Trials of a nanobody against a Paenibacillus endospore appendage protein

The target is an endospore appendages core domain-containing protein from Paenibacillus, possibly just one domain of it. The site is mostly beta strands, with a few adjoining loop residues.

Target sequence: MPCLCNNRGSFNDDICGTFMITAGNSLTVYAIDTSAPAIPPLPISGSVSVKASGGGHVDVTIRNSVGASIDTFTVPTGSTFTRTYGDIGFVALLNNTSSASGEYGLSLHY

Starting nanobody: QVQLVESGGGSVQPGESLRLSCQASGRISDLLAVAWYRQAPGKQRELVARIFDNGKTYYGDSAWGRFTISRDNTRNTVYLQMTSLNVEDTAVYYCNGIGFSPYPGRYDRSYWGRGTQVTVSS

Structure prediction before any mutation:
């Protein structure tokens, strides 16, 4: 999954990268800023794509803008999964084995 | 910061059962996942079971069909119910909690308990 990782100043926010995650650790690939008290953020919709290229599988966990867990899915090694959500506030990648590597991409719409 | 404390370990005979508990000092529902790992002498640490914040579970090959992981958010505790234990299950069992960083692109902290010994011998 090639990704043009240009999320600074972009009209449409595409966030992408590679990962290598060891067991018992996670990688946060997206998080809204929750430090501003009093103003709830507007929902940000979009898609999350994860490709598991090497090692073990990758688990993906999605929370919405108010911190509620809305999805968790597993990407087997060799696969690419893409899912679309109406309110994305947080995306993390986790590994259940000794290591996993791959690529991720988010396409976000304000 | 979250601290994790395991309990429920002990010595049992083959075929018996044990229930391990992992109690968190912070809200366990704020972790992305909680897992049980084990390490026998001279072996690498291996995943036994994991439970995610939405309740989905995963089991390692050694635990399949014999162990059950569960979570009680009101008691801030994750349990591992182990049945049909055999001598190969002898190990130190560790509770692992996966936190998160608010800064994307960074690897997040994990929290480890000190472990509880499970010994299965006749």
């Amino acid at each position: 999954m090639p990704c043009l990782c240009n999320n600074r100043g972009s009209f449409n926010d595409d966030i992408c990268g590679t990962f290598m995650i060891t067991a018992g650790n996670s990688l946060t690939v997206y998080a809204i800023d929750t430090s501003a008290p009093a103003i709830p953020p507007l929902p940000i919709s979009g898609s999350v794509s994860v490709k598991a290229s090497g090692g073990g599988h990758v688990d993906v966990t999605i929370r919405n803008s108010v911190g509620a867990s809305i999805d968790t899915f597993t990407v087997p090694t060799g696969s690419t999964f893409t899912r679309t959500y109406g309110d994305i506030g947080f995306v993390a990648l986790l590994n259940n084995t000794s290591s996993a590597s791959g690529e991720y991409g988010l396409s976000l719409h304000y | 910061q979250v601290q994790l404390v395991e309990s429920g370990g002990g010595s049992v005979q083959p075929g018996e059962s044990l229930r391990l508990s992992c109690q968190a000092s912070g809200r366990i529902s704020d972790l992305l996942a909680v897992a049980w790992y084990r390490q026998a002498p001279g072996k690498q640490r291996e995943l036994v079971a994991r439970i995610f914040d939405n309740g989905k579970t995963y089991y390692g090959d050694s635990a399949w069909g014999r162990f059950t992981i569960s979570r009680d958010n009101t008691r801030n505790t994750v349990y591992l119910q182990m049945t049909s234990l055999n001598v190969e299950d002898t190990a130190v069992y560790y509770c692992n909690g996966i936190g998160f960083s608010p800064y994307p692109g960074r690897y997040d902290r994990s929290y480890w308990g000190r472990g509880t010994q499970v010994t299965v011998s006749s």

Every structure and binding effect here is computed, not measured. Numbering runs sequentially along each chain, not by an antibody scheme. Mutations are always in the binder, and each trial is compared with the running best, initially the starting nanobody.

In CDR3, Tyr107 rests against the target's Met20, Ile21 and Leu27 and hydrogen-bonds to the Met20 backbone. Does Tyr107Val help or harm predicted binding? It harms. The variant finds no reliable pose, perhaps because valine cannot span that patch.

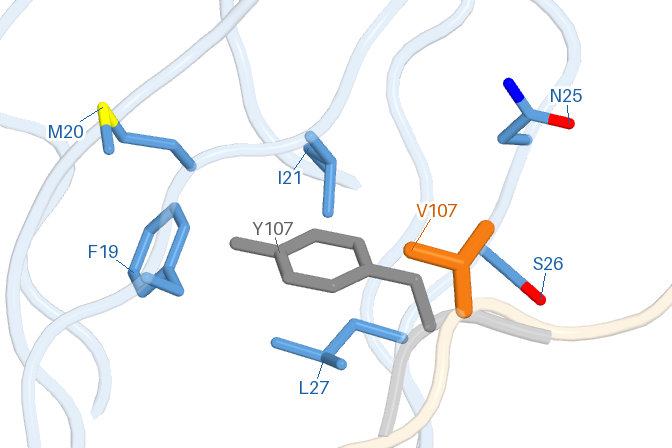
Tyr107Val near target Met20, Ile21 and Leu27, with the old side chain gray, the new one orange and target residues blue. Only one of the repeated predictions is pictured each time, with dashes for its possible hydrogen bonds; the text goes by what most predictions agree on, which may be fewer bonds.

Asp108, next along CDR3, hydrogen-bonds to target Ser26 and Thr28 and pairs with the Ser26 backbone. What's the predicted verdict on Asp108Leu? Strongly unfavorable. No dependable binding mode emerges, and leucine probably leaves those hydroxyls without a partner.

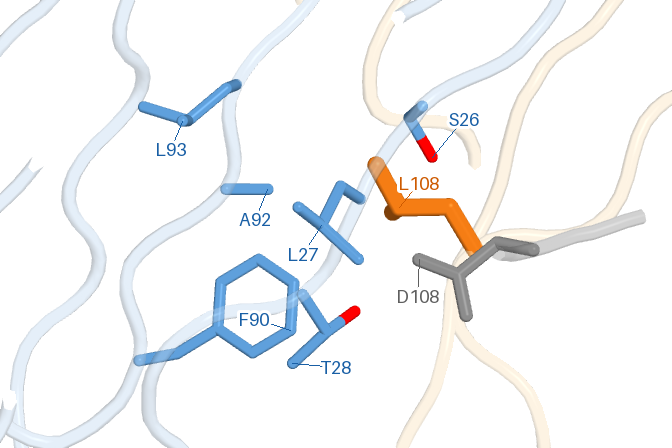
Asp108Leu, laid onto the earlier pose, near target Ser26 and Thr28.

Arg50 in CDR2 hydrogen-bonds to target Asn96 and the Asn95 backbone, while Pro104 in CDR3 lies against target Val29, Tyr30 and Ala31. Does Arg50Ser/Pro104Phe make the modelled binder stickier? No, less sticky. Its placement is uncertain, and either lost reach or added bulk could be responsible.

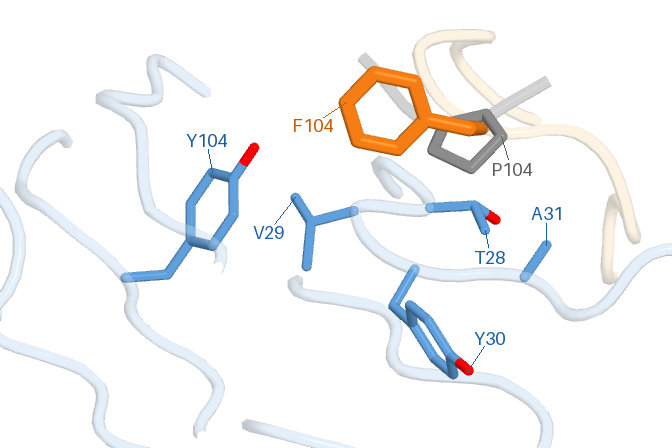
Pro104Phe near target Val29, Tyr30 and Ala31.

Arg106 in CDR3 only grazes target Ser26, Leu27 and Thr28. Does Arg106Glu bring stronger predicted binding? Yes, far stronger, and this becomes the running best. Glutamate also makes little contact. Elsewhere, binder Arg50 and Phe52 gain packing on target Leu94 while other contacts lapse, so the contacts do not readily explain the gain.

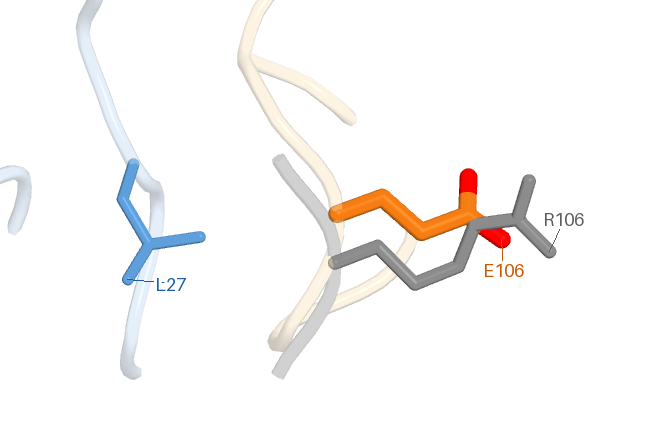
Arg106Glu near target Leu27.

Ser29 in CDR1 bonds through its backbone to target Arg63, and Asp108 holds target Ser26 and Thr28. Does Ser29Val/Asp108Glu help or harm? It harms predicted binding. Both positions keep their backbone bonds, but Glu108 loses the side-chain hydrogen bonds. Glutamate may be too long here, though valine could share the blame.

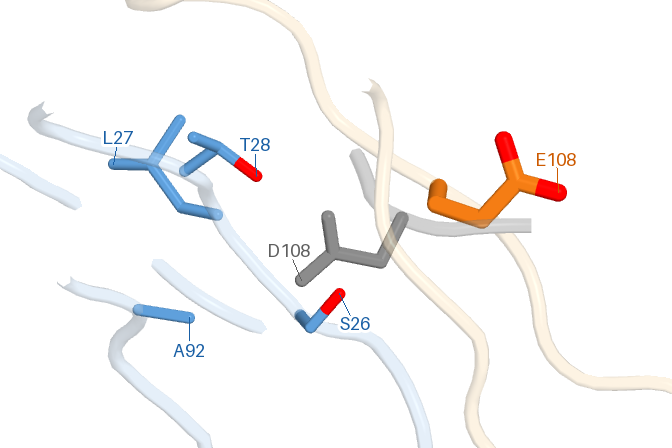
Asp108Glu near target Ser26 and Thr28.

Tyr107 now bonds to the backbone of target Met20 and Thr22 and packs against Ile21, Asn25 and Leu27. What's the verdict on Tyr107Val in this background? Much weaker predicted binding. Valine retains only target Asn25, suggesting that a small hydrophobic group cannot replace tyrosine's reach and hydroxyl.

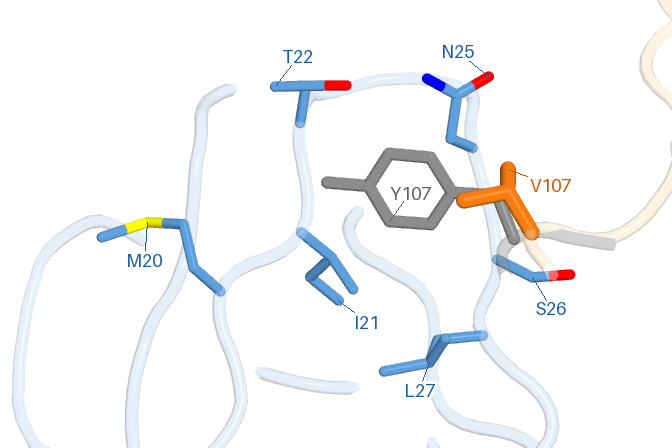
Tyr107Val near target Met20, Ile21, Thr22, Asn25 and Leu27.

Ser101 in CDR3 just brushes target Thr28. Does Ser101Leu make the binder stickier? No, it is predicted to be far less sticky. Leu101 gains a backbone bond to Thr28, while binder Lys56 loses its salt bridge to target Asp59 and Tyr107 its bond to target Thr22. Leucine may disturb the loop, but the contacts leave the size of the loss unexplained.

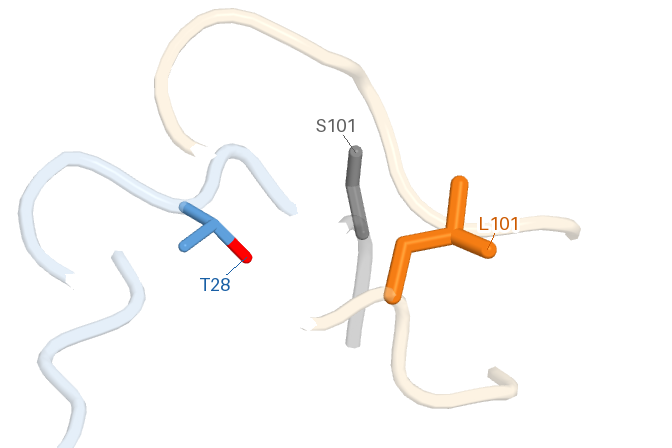
Ser101Leu near target Thr28.

Tyr107 still covers the target's Ile21, Asn25 and Leu27. Does Tyr107His strengthen computed binding? No, binding weakens. Histidine only skims target Met20, Ser26 and Leu27, so its shorter ring apparently cannot reproduce tyrosine's packing and hydrogen bonds.

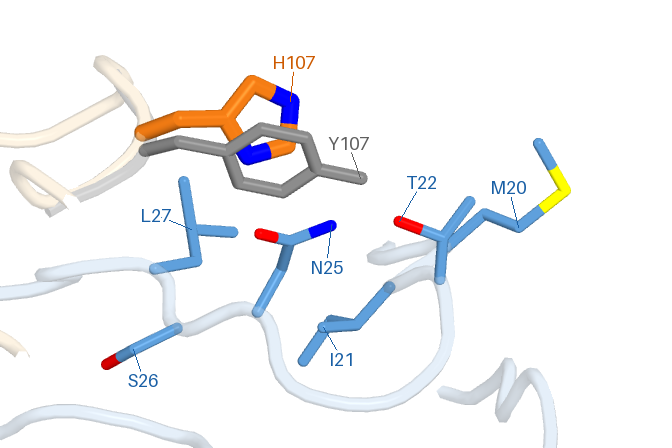
Tyr107His near target Met20, Ser26 and Leu27.

Arg50 lies against target Leu94 and hydrogen-bonds to Asn96, while Ser101 hardly meets target Thr28. Does Arg50Ile/Ser101Leu help or harm? It greatly harms predicted binding. Ile50 merely packs against target Asn96, and Leu101 again makes its backbone bond. Since Ser101Leu alone is very costly, isoleucine's share is unclear.

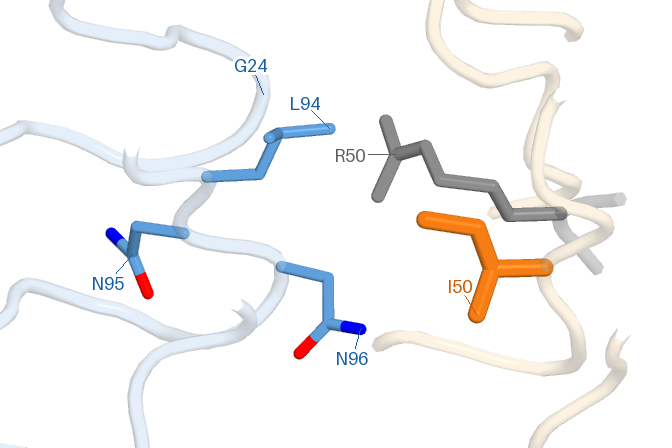
Arg50Ile near target Leu94 and Asn96.

Asn54 in CDR2 sits loosely by target Ser69, Asp71 and Thr72. What's the predicted verdict on Asn54Ser? Favorable, and the mutation is carried forward. Ser54 hydrogen-bonds to target Thr72 and, through its backbone, to Ser69. The smaller polar side chain probably lets the loop settle closer.

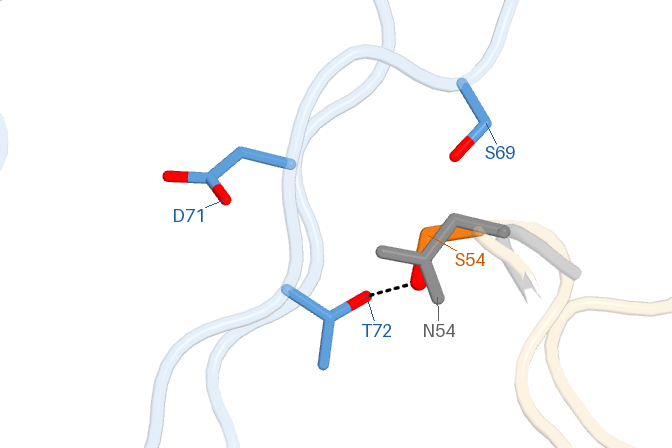
Asn54Ser near target Ser69, Asp71 and Thr72.

In CDR1, Ser29 has its backbone bond to target Arg63, and Ala33 has no lasting contact. Does Ser29Asn/Ala33Glu make the modelled binder stickier? Yes, stickier, and both mutations are kept. Asn29 preserves the backbone bond. Glu33 and framework Tyr37 pack against and hydrogen-bond to target Asn96, which binder Arg50 releases. This may outweigh Glu33's closeness to the like-charged target Asp59, but neither mutation is tested alone.

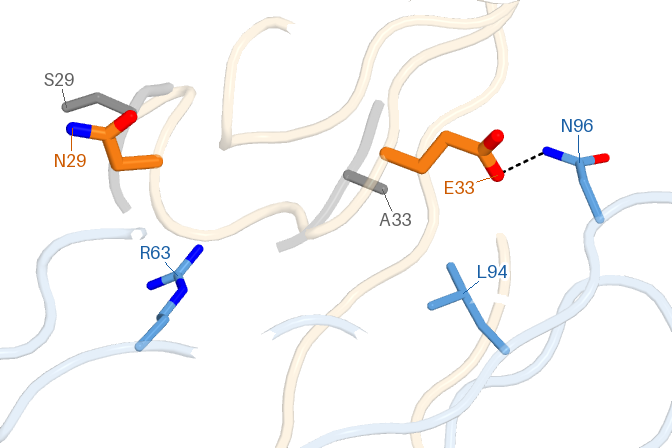
Ser29Asn/Ala33Glu near target Arg63, Leu94 and Asn96.

Leu32 in CDR1 nestles against target Thr61 and Leu94, while Arg109 in CDR3 lightly touches target Gly24 and Asn25. Does Leu32Lys/Arg109Lys bring stronger predicted binding? No, binding weakens sharply, with no trustworthy pose. A charge in Leu32's hydrophobic spot is the likelier cause, though the pair is not separated.

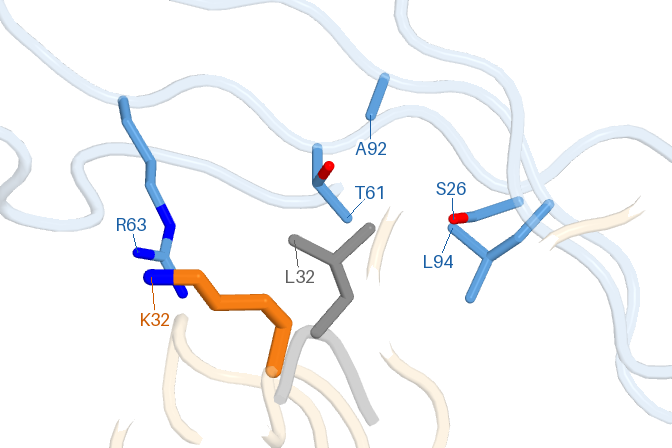
Leu32Lys, laid onto the earlier pose, near target Thr61, Arg63 and Leu94.

Ser54 bonds to target Ser69 and Thr72. Does Ser54Asp help or harm? It badly harms predicted binding. The variant has no settled placement, possibly because aspartate is repelled by the nearby target Asp71.

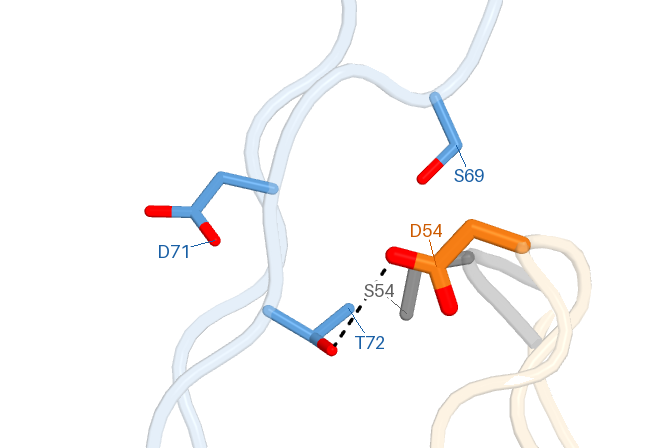
Ser54Asp near target Ser69, Asp71 and Thr72.

Arg50 now forms a salt bridge with target Asp59. What's the predicted verdict on Arg50Lys? Unfavorable. Lysine keeps the bridge and adds a hydrogen bond to target Asn96, but binder Phe52 loses its packing on target Thr61 and Leu94. Arginine may support its neighbors in a way that charge alone does not.

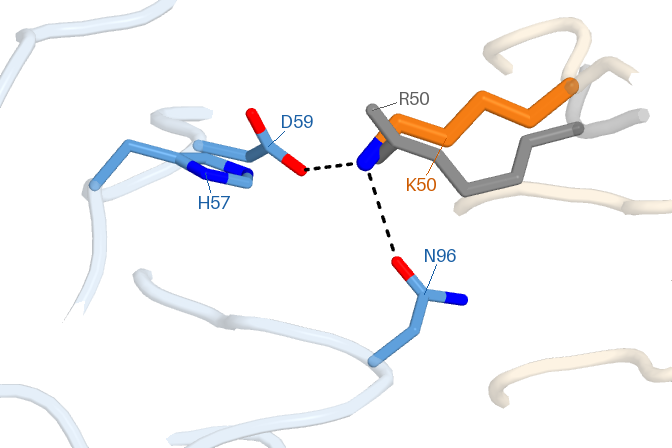
Arg50Lys near target Asp59 and Asn96.

In CDR2, Phe52 covers target Asp59, Thr61, Thr72 and Leu94, while Asp53 forms a salt bridge with target Arg63 and bonds to Ser69. Does Phe52Leu/Asp53Gln make the binder stickier? No, far less sticky in the prediction. No convincing pose remains, and losing either the broad ring or the charge could account for that.

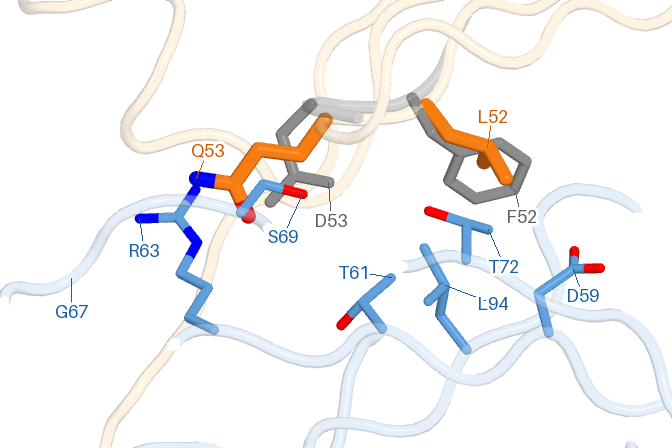
Phe52Leu/Asp53Gln, laid onto the earlier pose, near target Thr61, Arg63 and Leu94.

Tyr107 bonds to the target's Met20 backbone and leans on Ile21 and Leu27. Does Tyr107Asp bring stronger predicted binding? No, it roughly matches the running best, which stays. Asp107 pairs backbone to backbone with target Ser26, replacing Asp108 there, and binder Glu106 gains hydrogen bonds to target Thr22 and Asn25. This rearrangement may offset the lost ring.

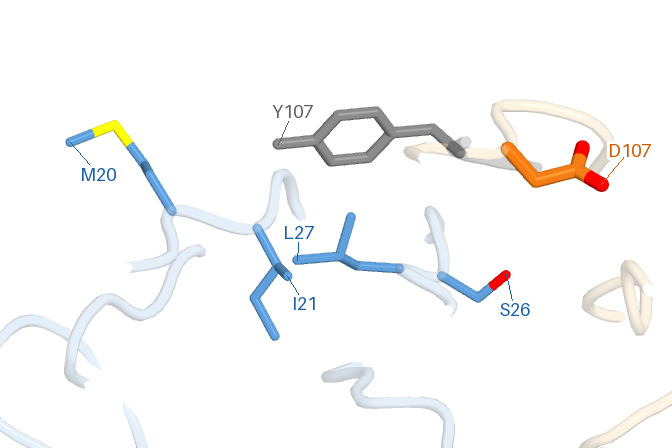
Tyr107Asp near target Met20, Ile21, Ser26 and Leu27.

Tyr107 thus keeps its place against target Met20, Ile21 and Leu27. Does Tyr107Arg help or harm? It greatly harms predicted binding. The pose shifts, Arg107 lies against target Thr28, and binder Glu33 and Tyr37 lose contacts with target Asn96. The long, positive side chain seems a poor fit for tyrosine's patch.

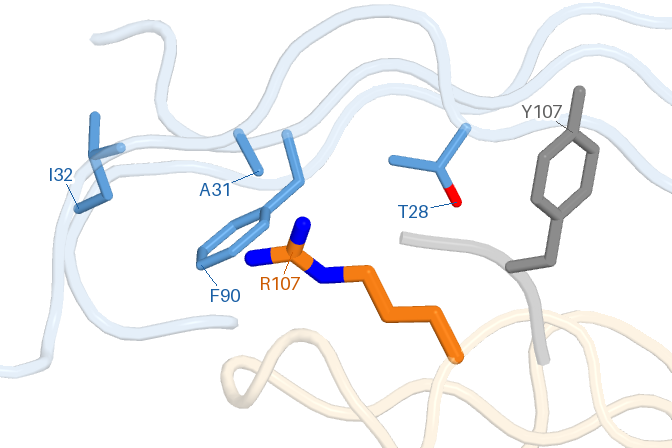
Tyr107Arg, with the old binder laid onto the new pose, near target Thr28, Ala31 and Phe90.

The best design overall carries Ser29Asn/Ala33Glu/Asn54Ser/Arg106Glu. It is predicted to bind far better than the start, with a confidently modelled interface.

Final nanobody: QVQLVESGGGSVQPGESLRLSCQASGRINDLLEVAWYRQAPGKQRELVARIFDSGKTYYGDSAWGRFTISRDNTRNTVYLQMTSLNVEDTAVYYCNGIGFSPYPGEYDRSYWGRGTQVTVSS

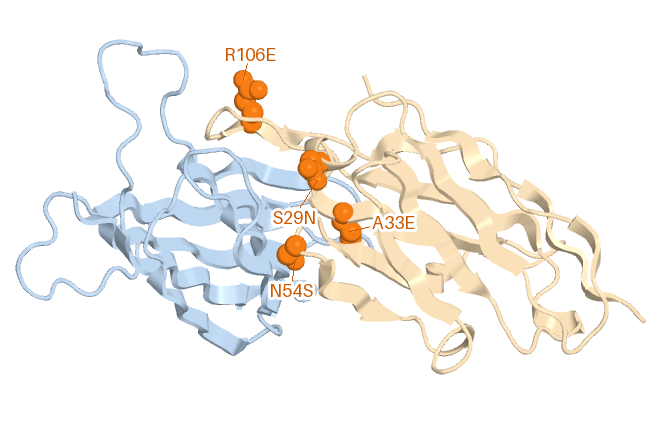
The final complex, with the target pale blue, the binder pale orange and side chains that differ from the start as orange spheres.

The predictions favor a CDR3 that runs along the target's Gly24 to Thr28, making backbone hydrogen bonds. In that loop they favor small Ser101, glutamate over arginine at 106, Asp108, and Tyr107 against target Met20, Ile21 and Leu27. Of the replacements tried at 107, only aspartate breaks even.

Across the sheet, the favored design places hydrophobic Leu32 and Phe52 on target Thr61 and Leu94, Arg50 opposite target Asp59, and Asp53 opposite target Arg63. Small, neutral Ser54 suits target Ser69 and Thr72, and Glu33, introduced together with Asn29, joins Tyr37 at target Asn96.

The predictions argue against leucine at binder positions 101 or 108, aspartate at 54, lysine at 50, and valine, histidine or arginine at 107. Paired mutations also suggest, less firmly, leaving Leu32, Phe52, Asp53 and Pro104 alone.